# Minibinder variants against a Thermoprotei nucleotidyl transferase domain protein

The target is the polymerase nucleotidyl transferase domain-containing protein from Thermoprotei.

Target sequence: MLENICRKYRDLKPRLVVLFGSHARGDYTDESDIDILVVSDHVLRDPREAFQQLYDPEEPRVVPIGMNTEVFISKLKRGEPFILEIIEDGKVLCKDPEFHNFILKLYKEVRKNYIRRGRTWIRVNWKNS

Starting binder sequence: SKREREYREFVKWFNKLMDKYLKIFVKKVKKEGLNKQLPRLVRLWKKRMARSFLYYYILFFVN

Folding the sequences together gives this model.
Amino acid sequence: MLENICRKYRDLKPRLVVLFGSHARGDYTDESDIDILVVSDHVLRDPREAFQQLYDPEEPRVVPIGMNTEVFISKLKRGEPFILEIIEDGKVLCKDPEFHNFILKLYKEVRKNYIRRGRTWIRVNWKNS
Amino acid sequence: SKREREYREFVKWFNKLMDKYLKIFVKKVKKEGLNKQLPRLVRLWKKRMARSFLYYYILFFVN
Repeated sequence: MLENICRKYRDLKPRLVVLFGSHARGDYTDESDIDILVVSDHVLRDPREAFQQLYDPEEPRVVPIGMNTEVFISKLKRGEPFILEIIEDGKVLCKDPEFHNFILKLYKEVRKNYIRRGRTWIRVNWKNS
Repeated sequence: SKREREYREFVKWFNKLMDKYLKIFVKKVKKEGLNKQLPRLVRLWKKRMARSFLYYYILFFVN
């Protein structure tokens, strides 16, 4: 099942496809969703359109989140906890190697501003203003 | 409030889409000869679809 995920989204020429959630953590059951982040230049910025680009009603176990490449980069730069968690805990299924290296470098710099406790992300270095 | 109205419009869009996609899923279940399991499969499908909605709502509308 997981090995076919990248083929499913091939037409979007994704820069990055990441498994997250229970399957990435290893605490899934046979009934668990397969949570997938798909980062692509061809995914529209409007979330309603992005949803329709990826969702397959005939394969409901696969729960895709489509994200335009620039939206993904922007959310990572802002340190959004969901994005940080996916990069830190997720398992890359397929990637553009140069894009992934760029993301990891960016993540490394952003990551310095946070402390993680369990699944909670706490910002530090934001001047205790 | 504006935020309540935006939420209601997003939910309305999602329910419309869910109705469309449910028809596709039900057709697939019947084509596979799984009619006796249909009530259970539909309930599970709806739960999963709602979870997809929550991911998109949180990622794009809460922050």

All structures and outcomes here are computed predictions, not experimental measurements.

## Trial 1: F25Y/F61L

Is F25Y/F61L expected to make the starting design a better or a worse binder?

Prediction: Neither; it stays comparable, and the start remains the running best. Binder Y25 rests on target P60 as phenylalanine does, while binder position 61 all but loses contact with target P47.

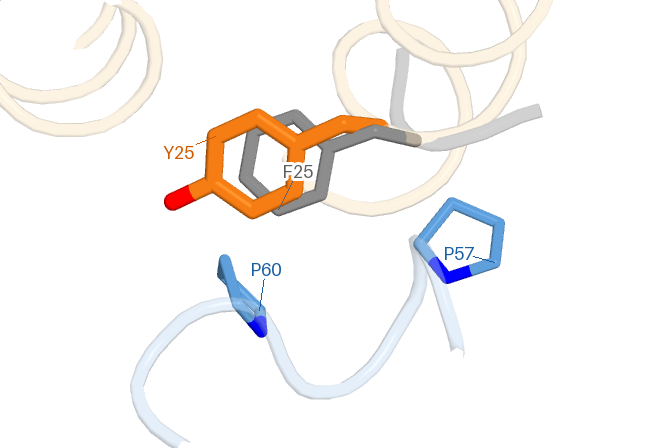
F25Y, with the old side chain in gray, the new in orange, and target P57 and P60 in blue. Each close-up shows one of several predicted models, with close polar atoms joined by dashes; a bond that most other predictions lack is treated as absent in the text.

## Trial 2: F60V

Is the F60V variant predicted to be the better binder?

Prediction: No, it is comparable. Valine still touches target P47 but no longer reaches target K75, suggesting that the latter contact is dispensable.

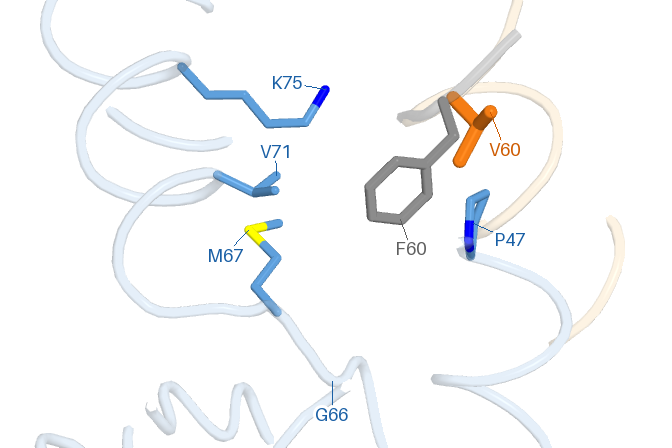
F60V beside target P47, M67 and K75.

## Trial 3: R51N

Rate the modelled effect of R51N: helps, hurts, or neutral?

Prediction: Hurts. On the binder's second helix, R51 forms salt bridges with target D33 and D35. The shorter, uncharged asparagine offers only a hydrogen bond to D33, so lost charge pairing is the likely cause.

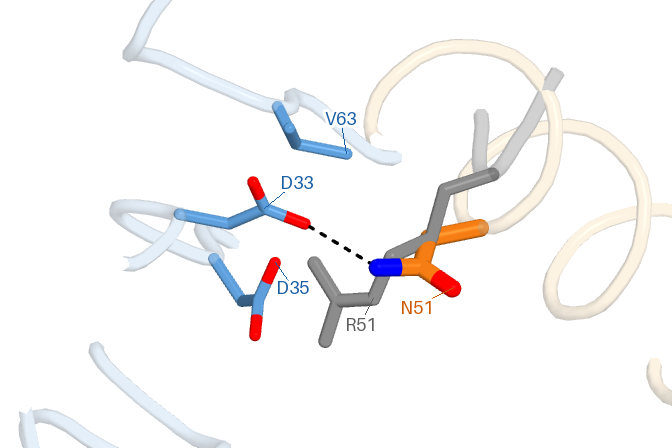
R51N beside target D33 and D35.

## Trial 4: S52T

Compared with the running best, does S52T improve predicted binding?

Prediction: No, it is on a par. Threonine keeps serine's contact with target F51 and, one methyl group larger, also reaches target V63. Other contacts shift, with no net benefit.

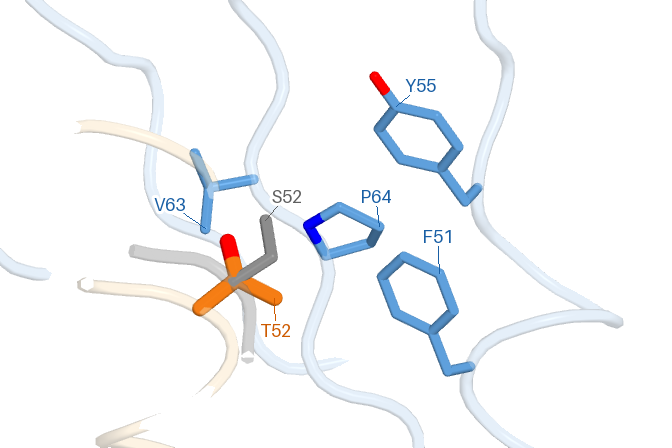
S52T beside target F51 and V63.

## Trial 5: W45V/L59E

Before W45V/L59E goes on an order sheet, what is its expected effect on binding?

Prediction: Binding suffers greatly. At binder position 45, valine still meets target P60 but lacks tryptophan's hydrogen bond to the target P57 backbone. Binder E59 trades leucine's packing against target I65, M67 and F82 for a salt bridge with target K75. Either mutation, or both, could be responsible.

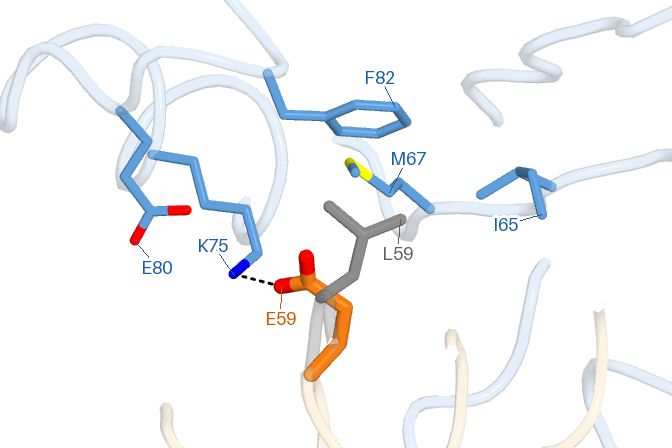
L59E among target I65, M67, K75 and F82.

## Trial 6: F60Y

Is predicted binding lost with F60Y?

Prediction: No, it is preserved at about the same level. Tyrosine stays against target P47, leaves target K75 and hydrogen-bonds to the target G66 backbone. The new bond brings no evident advantage.

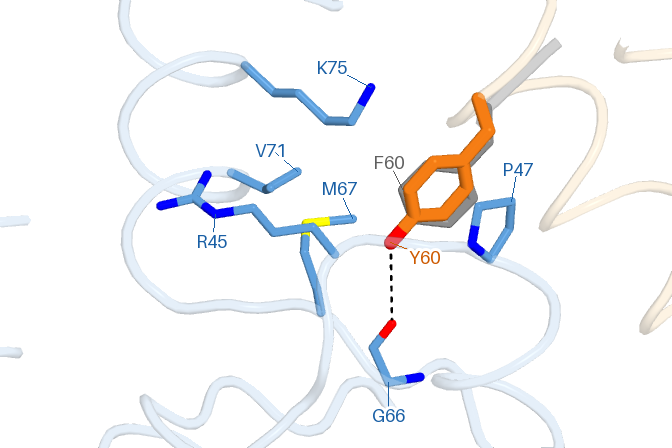
F60Y near target P47, G66 and K75.

## Trial 7: F25A

Does F25A give a better or a worse predicted binder?

Prediction: A worse binder. On the binder's first helix, F25 lies against target P60, whereas alanine makes no lasting contact. Since tyrosine is tolerated in trial 1, a side chain large enough to reach this proline appears to matter.

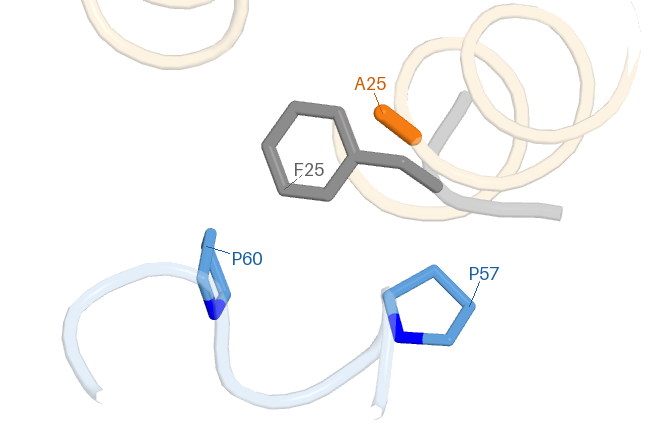
F25A near target P57 and P60.

## Trial 8: Y56M

Is the Y56M variant predicted to be the better binder?

Prediction: No, it is comparable. Binder Y56 touches target P47, F51 and I65 and hydrogen-bonds to the target G66 backbone. Methionine retains only the F51 contact, though binder I58 now meets target F82, which may compensate.

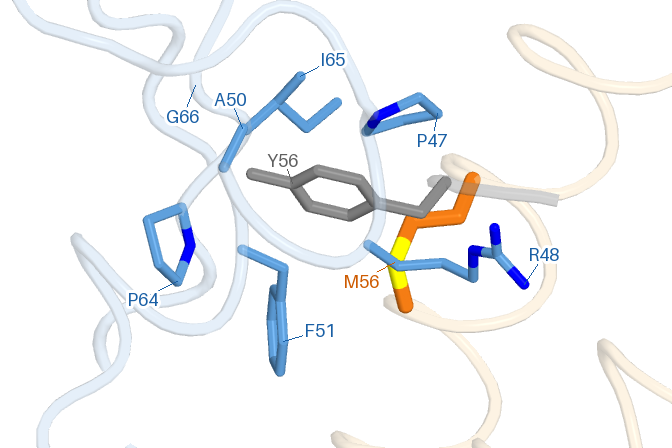
Y56M among target P47, F51, I65 and G66.

## Trial 9: R48M/R51P

Rate the modelled effect of R48M/R51P: helps, hurts, or neutral?

Prediction: Hurts badly. In the running best, binder R48 pairs with target D33, and binder R51 with target D33 and D35. The variant cannot be placed reliably, so its contacts are unknown. Removing both charges probably costs those salt bridges, and proline may also distort the helix.

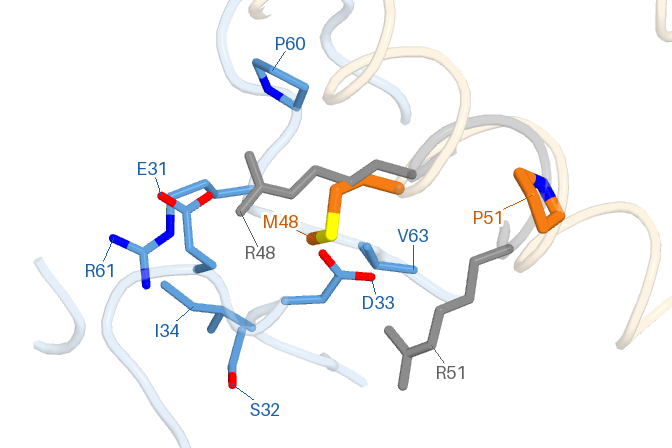
R48M/R51P laid onto the earlier design's pose, near target E31, D33 and R61.

## Trial 10: Y56W/N63H

Compared with the running best, does Y56W/N63H improve predicted binding?

Prediction: No, it is on a par. Binder W56 keeps target P47 and F51 but gives up I65 and the G66 hydrogen bond. At the binder's tail, N63 only grazes target E80, and histidine finds no stable partner.

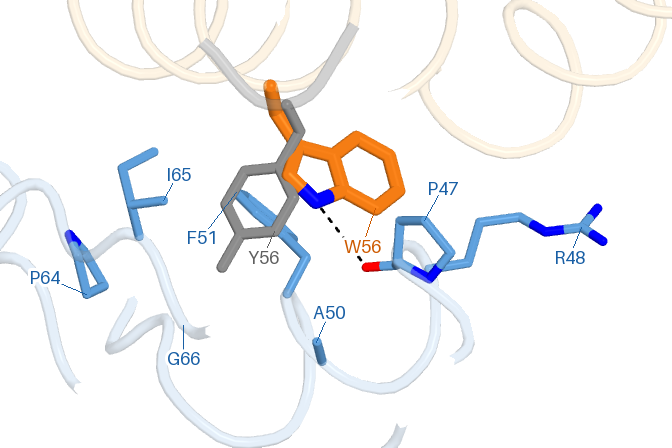
Y56W among target P47, F51, I65 and G66.

## Trial 11: L17S/L59D

Before L17S/L59D is ordered, what is it expected to do to binding?

Prediction: Binding suffers. Binder S17 loses leucine's contacts with target F51 and Q52. Binder D59 forms a salt bridge with target K75, but leaves the target's hydrophobic I65, M67 and F82 and sits near its negatively charged E80. Lost packing at either site could explain the decline.

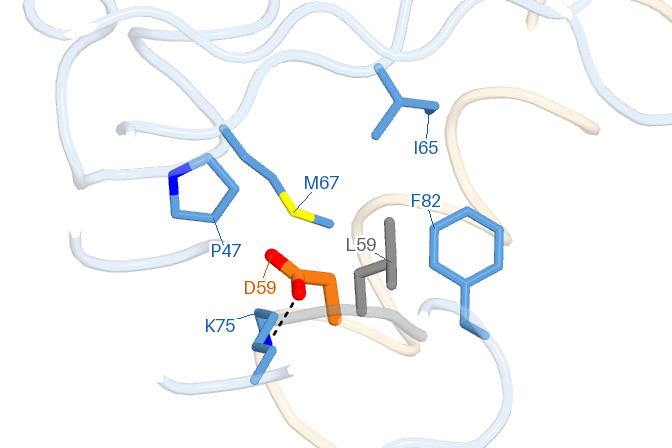
L59D among target I65, M67, K75 and F82.

## Trial 12: L59K/F60V

Is predicted binding lost with L59K/F60V?

Prediction: Yes, it declines, and the start is still the running best. Binder K59 keeps only target F82 among leucine's partners, while binder V60 touches target P47 and I65. Because F60V alone is neutral, L59K is the likelier cause, plausibly because a charge suits this hydrophobic patch poorly.

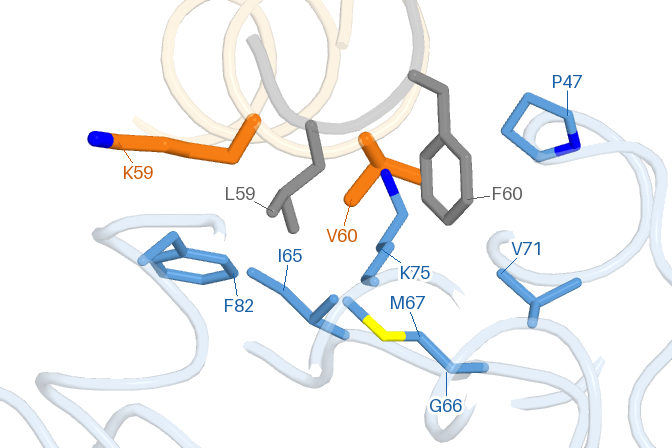
L59K/F60V near target P47, I65, K75 and F82.

## Trial 13: K31R/R51K

Does K31R/R51K give a better or a worse predicted binder?

Prediction: A better binder, and both mutations enter the running best. Binder K31 has no steady partner, but arginine there forms a salt bridge with target E58. Binder K51 preserves the bridges to target D33 and D35. The added bridge may explain the gain, though neither mutation is tested alone.

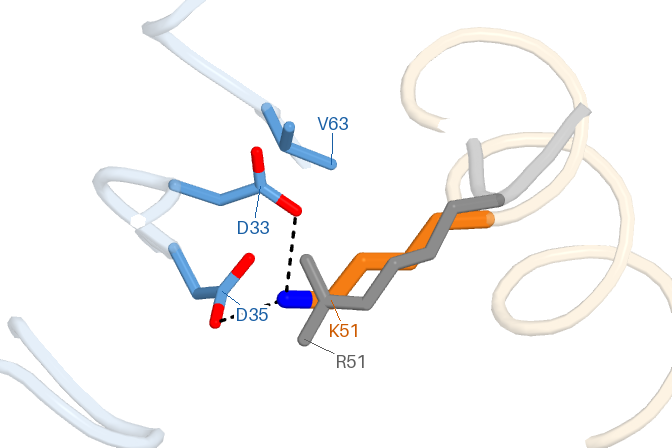
R51K beside target D33 and D35.

## Trial 14: Y56L

Is the Y56L variant predicted to bind better than the new running best?

Prediction: Yes, and Y56L is carried forward. Leucine keeps target P47 and F51 without tyrosine's I65 contact or G66 hydrogen bond. Elsewhere, binder I58 gains target F82, binder F60 moves from target K75 to target R48, and binder W45 switches its hydrogen bond from target P57 to target Y55.

Leucine's compact, branched shape may let the helix settle more favorably. The I58 contact alone seems insufficient, since it also appears with the neutral Y56M.

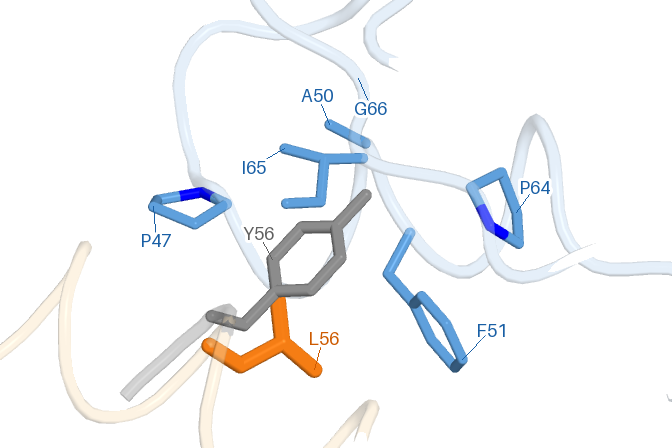
Y56L among target P47, F51, I65 and G66.

## Trial 15: W13A/L17H

Rate the modelled effect of W13A/L17H: helps, hurts, or neutral?

Prediction: Hurts, so the running best is unchanged. On the first helix, binder A13 keeps target R48 but loses Q52, while binder H17 keeps target Q52 but loses F51. Reduced hydrophobic packing probably outweighs a new hydrogen bond from binder Y21 to target Q52, though each mutation's share is unknown.

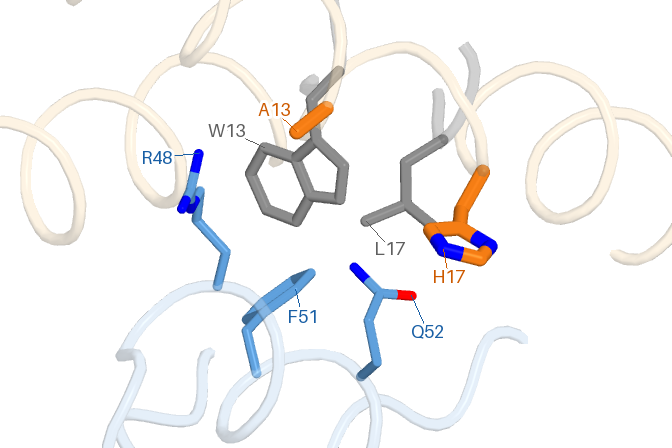
W13A/L17H beside target R48, F51 and Q52.

## Trial 16: F60L

Compared with the running best, does F60L improve predicted binding?

Prediction: Yes, binding improves, and F60L is kept. Leucine touches target P47 and R48 just as phenylalanine does, and binder F10 loses its contact with target R48. These contacts do not explain the gain.

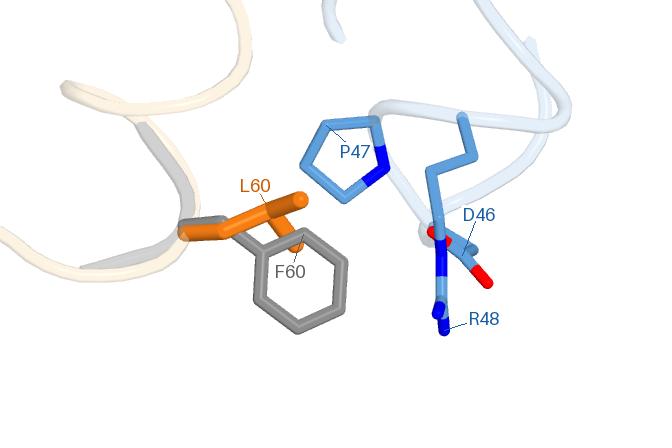
F60L beside target D46, P47 and R48.

## The K31R/R51K/Y56L/F60L design

The overall best carries these four mutations and is predicted to bind far better than the start, with a confidently modelled interface.

Final sequence: SKREREYREFVKWFNKLMDKYLKIFVKKVKREGLNKQLPRLVRLWKKRMAKSFLYLYILLFVN

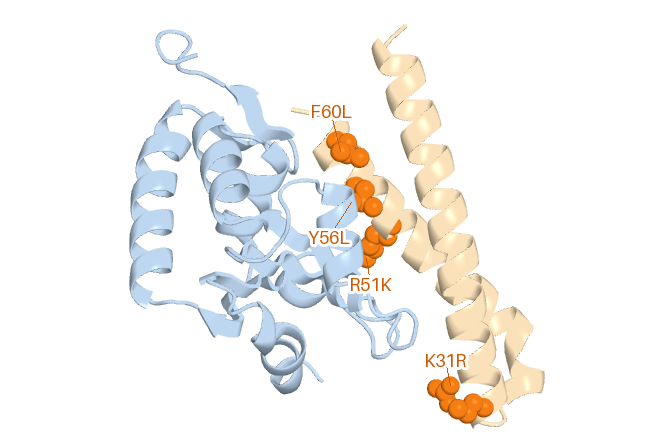
The final complex, with the target in pale blue, the binder in pale orange and the side chains of K31R/R51K/Y56L/F60L as orange spheres.

## What this target wants from a binder

The predictions favor positive side chains facing the target's acidic residues: binder R48 and K51 at target D33, K51 also at target D35, and binder R31 at target E58.

They also favor leucines at binder positions 56, 59 and 60, across target P47, F51 and F82. Large nonpolar residues appear to suit binder positions 13 and 17 near target F51 and Q52, and aromatic rings suit binder positions 25 and 45 over target P60. Binder Y55 contacts target F20, D35, V63, I65 and F82, but its importance is untested.

The predictions argue against shrinking binder F25 to alanine or removing the charge at binder position 51. With less certainty, because the mutations come in pairs, they also disfavor a charge of either sign at binder position 59, polar residues at 17, small replacements for either interface tryptophan, and proline within the second helix.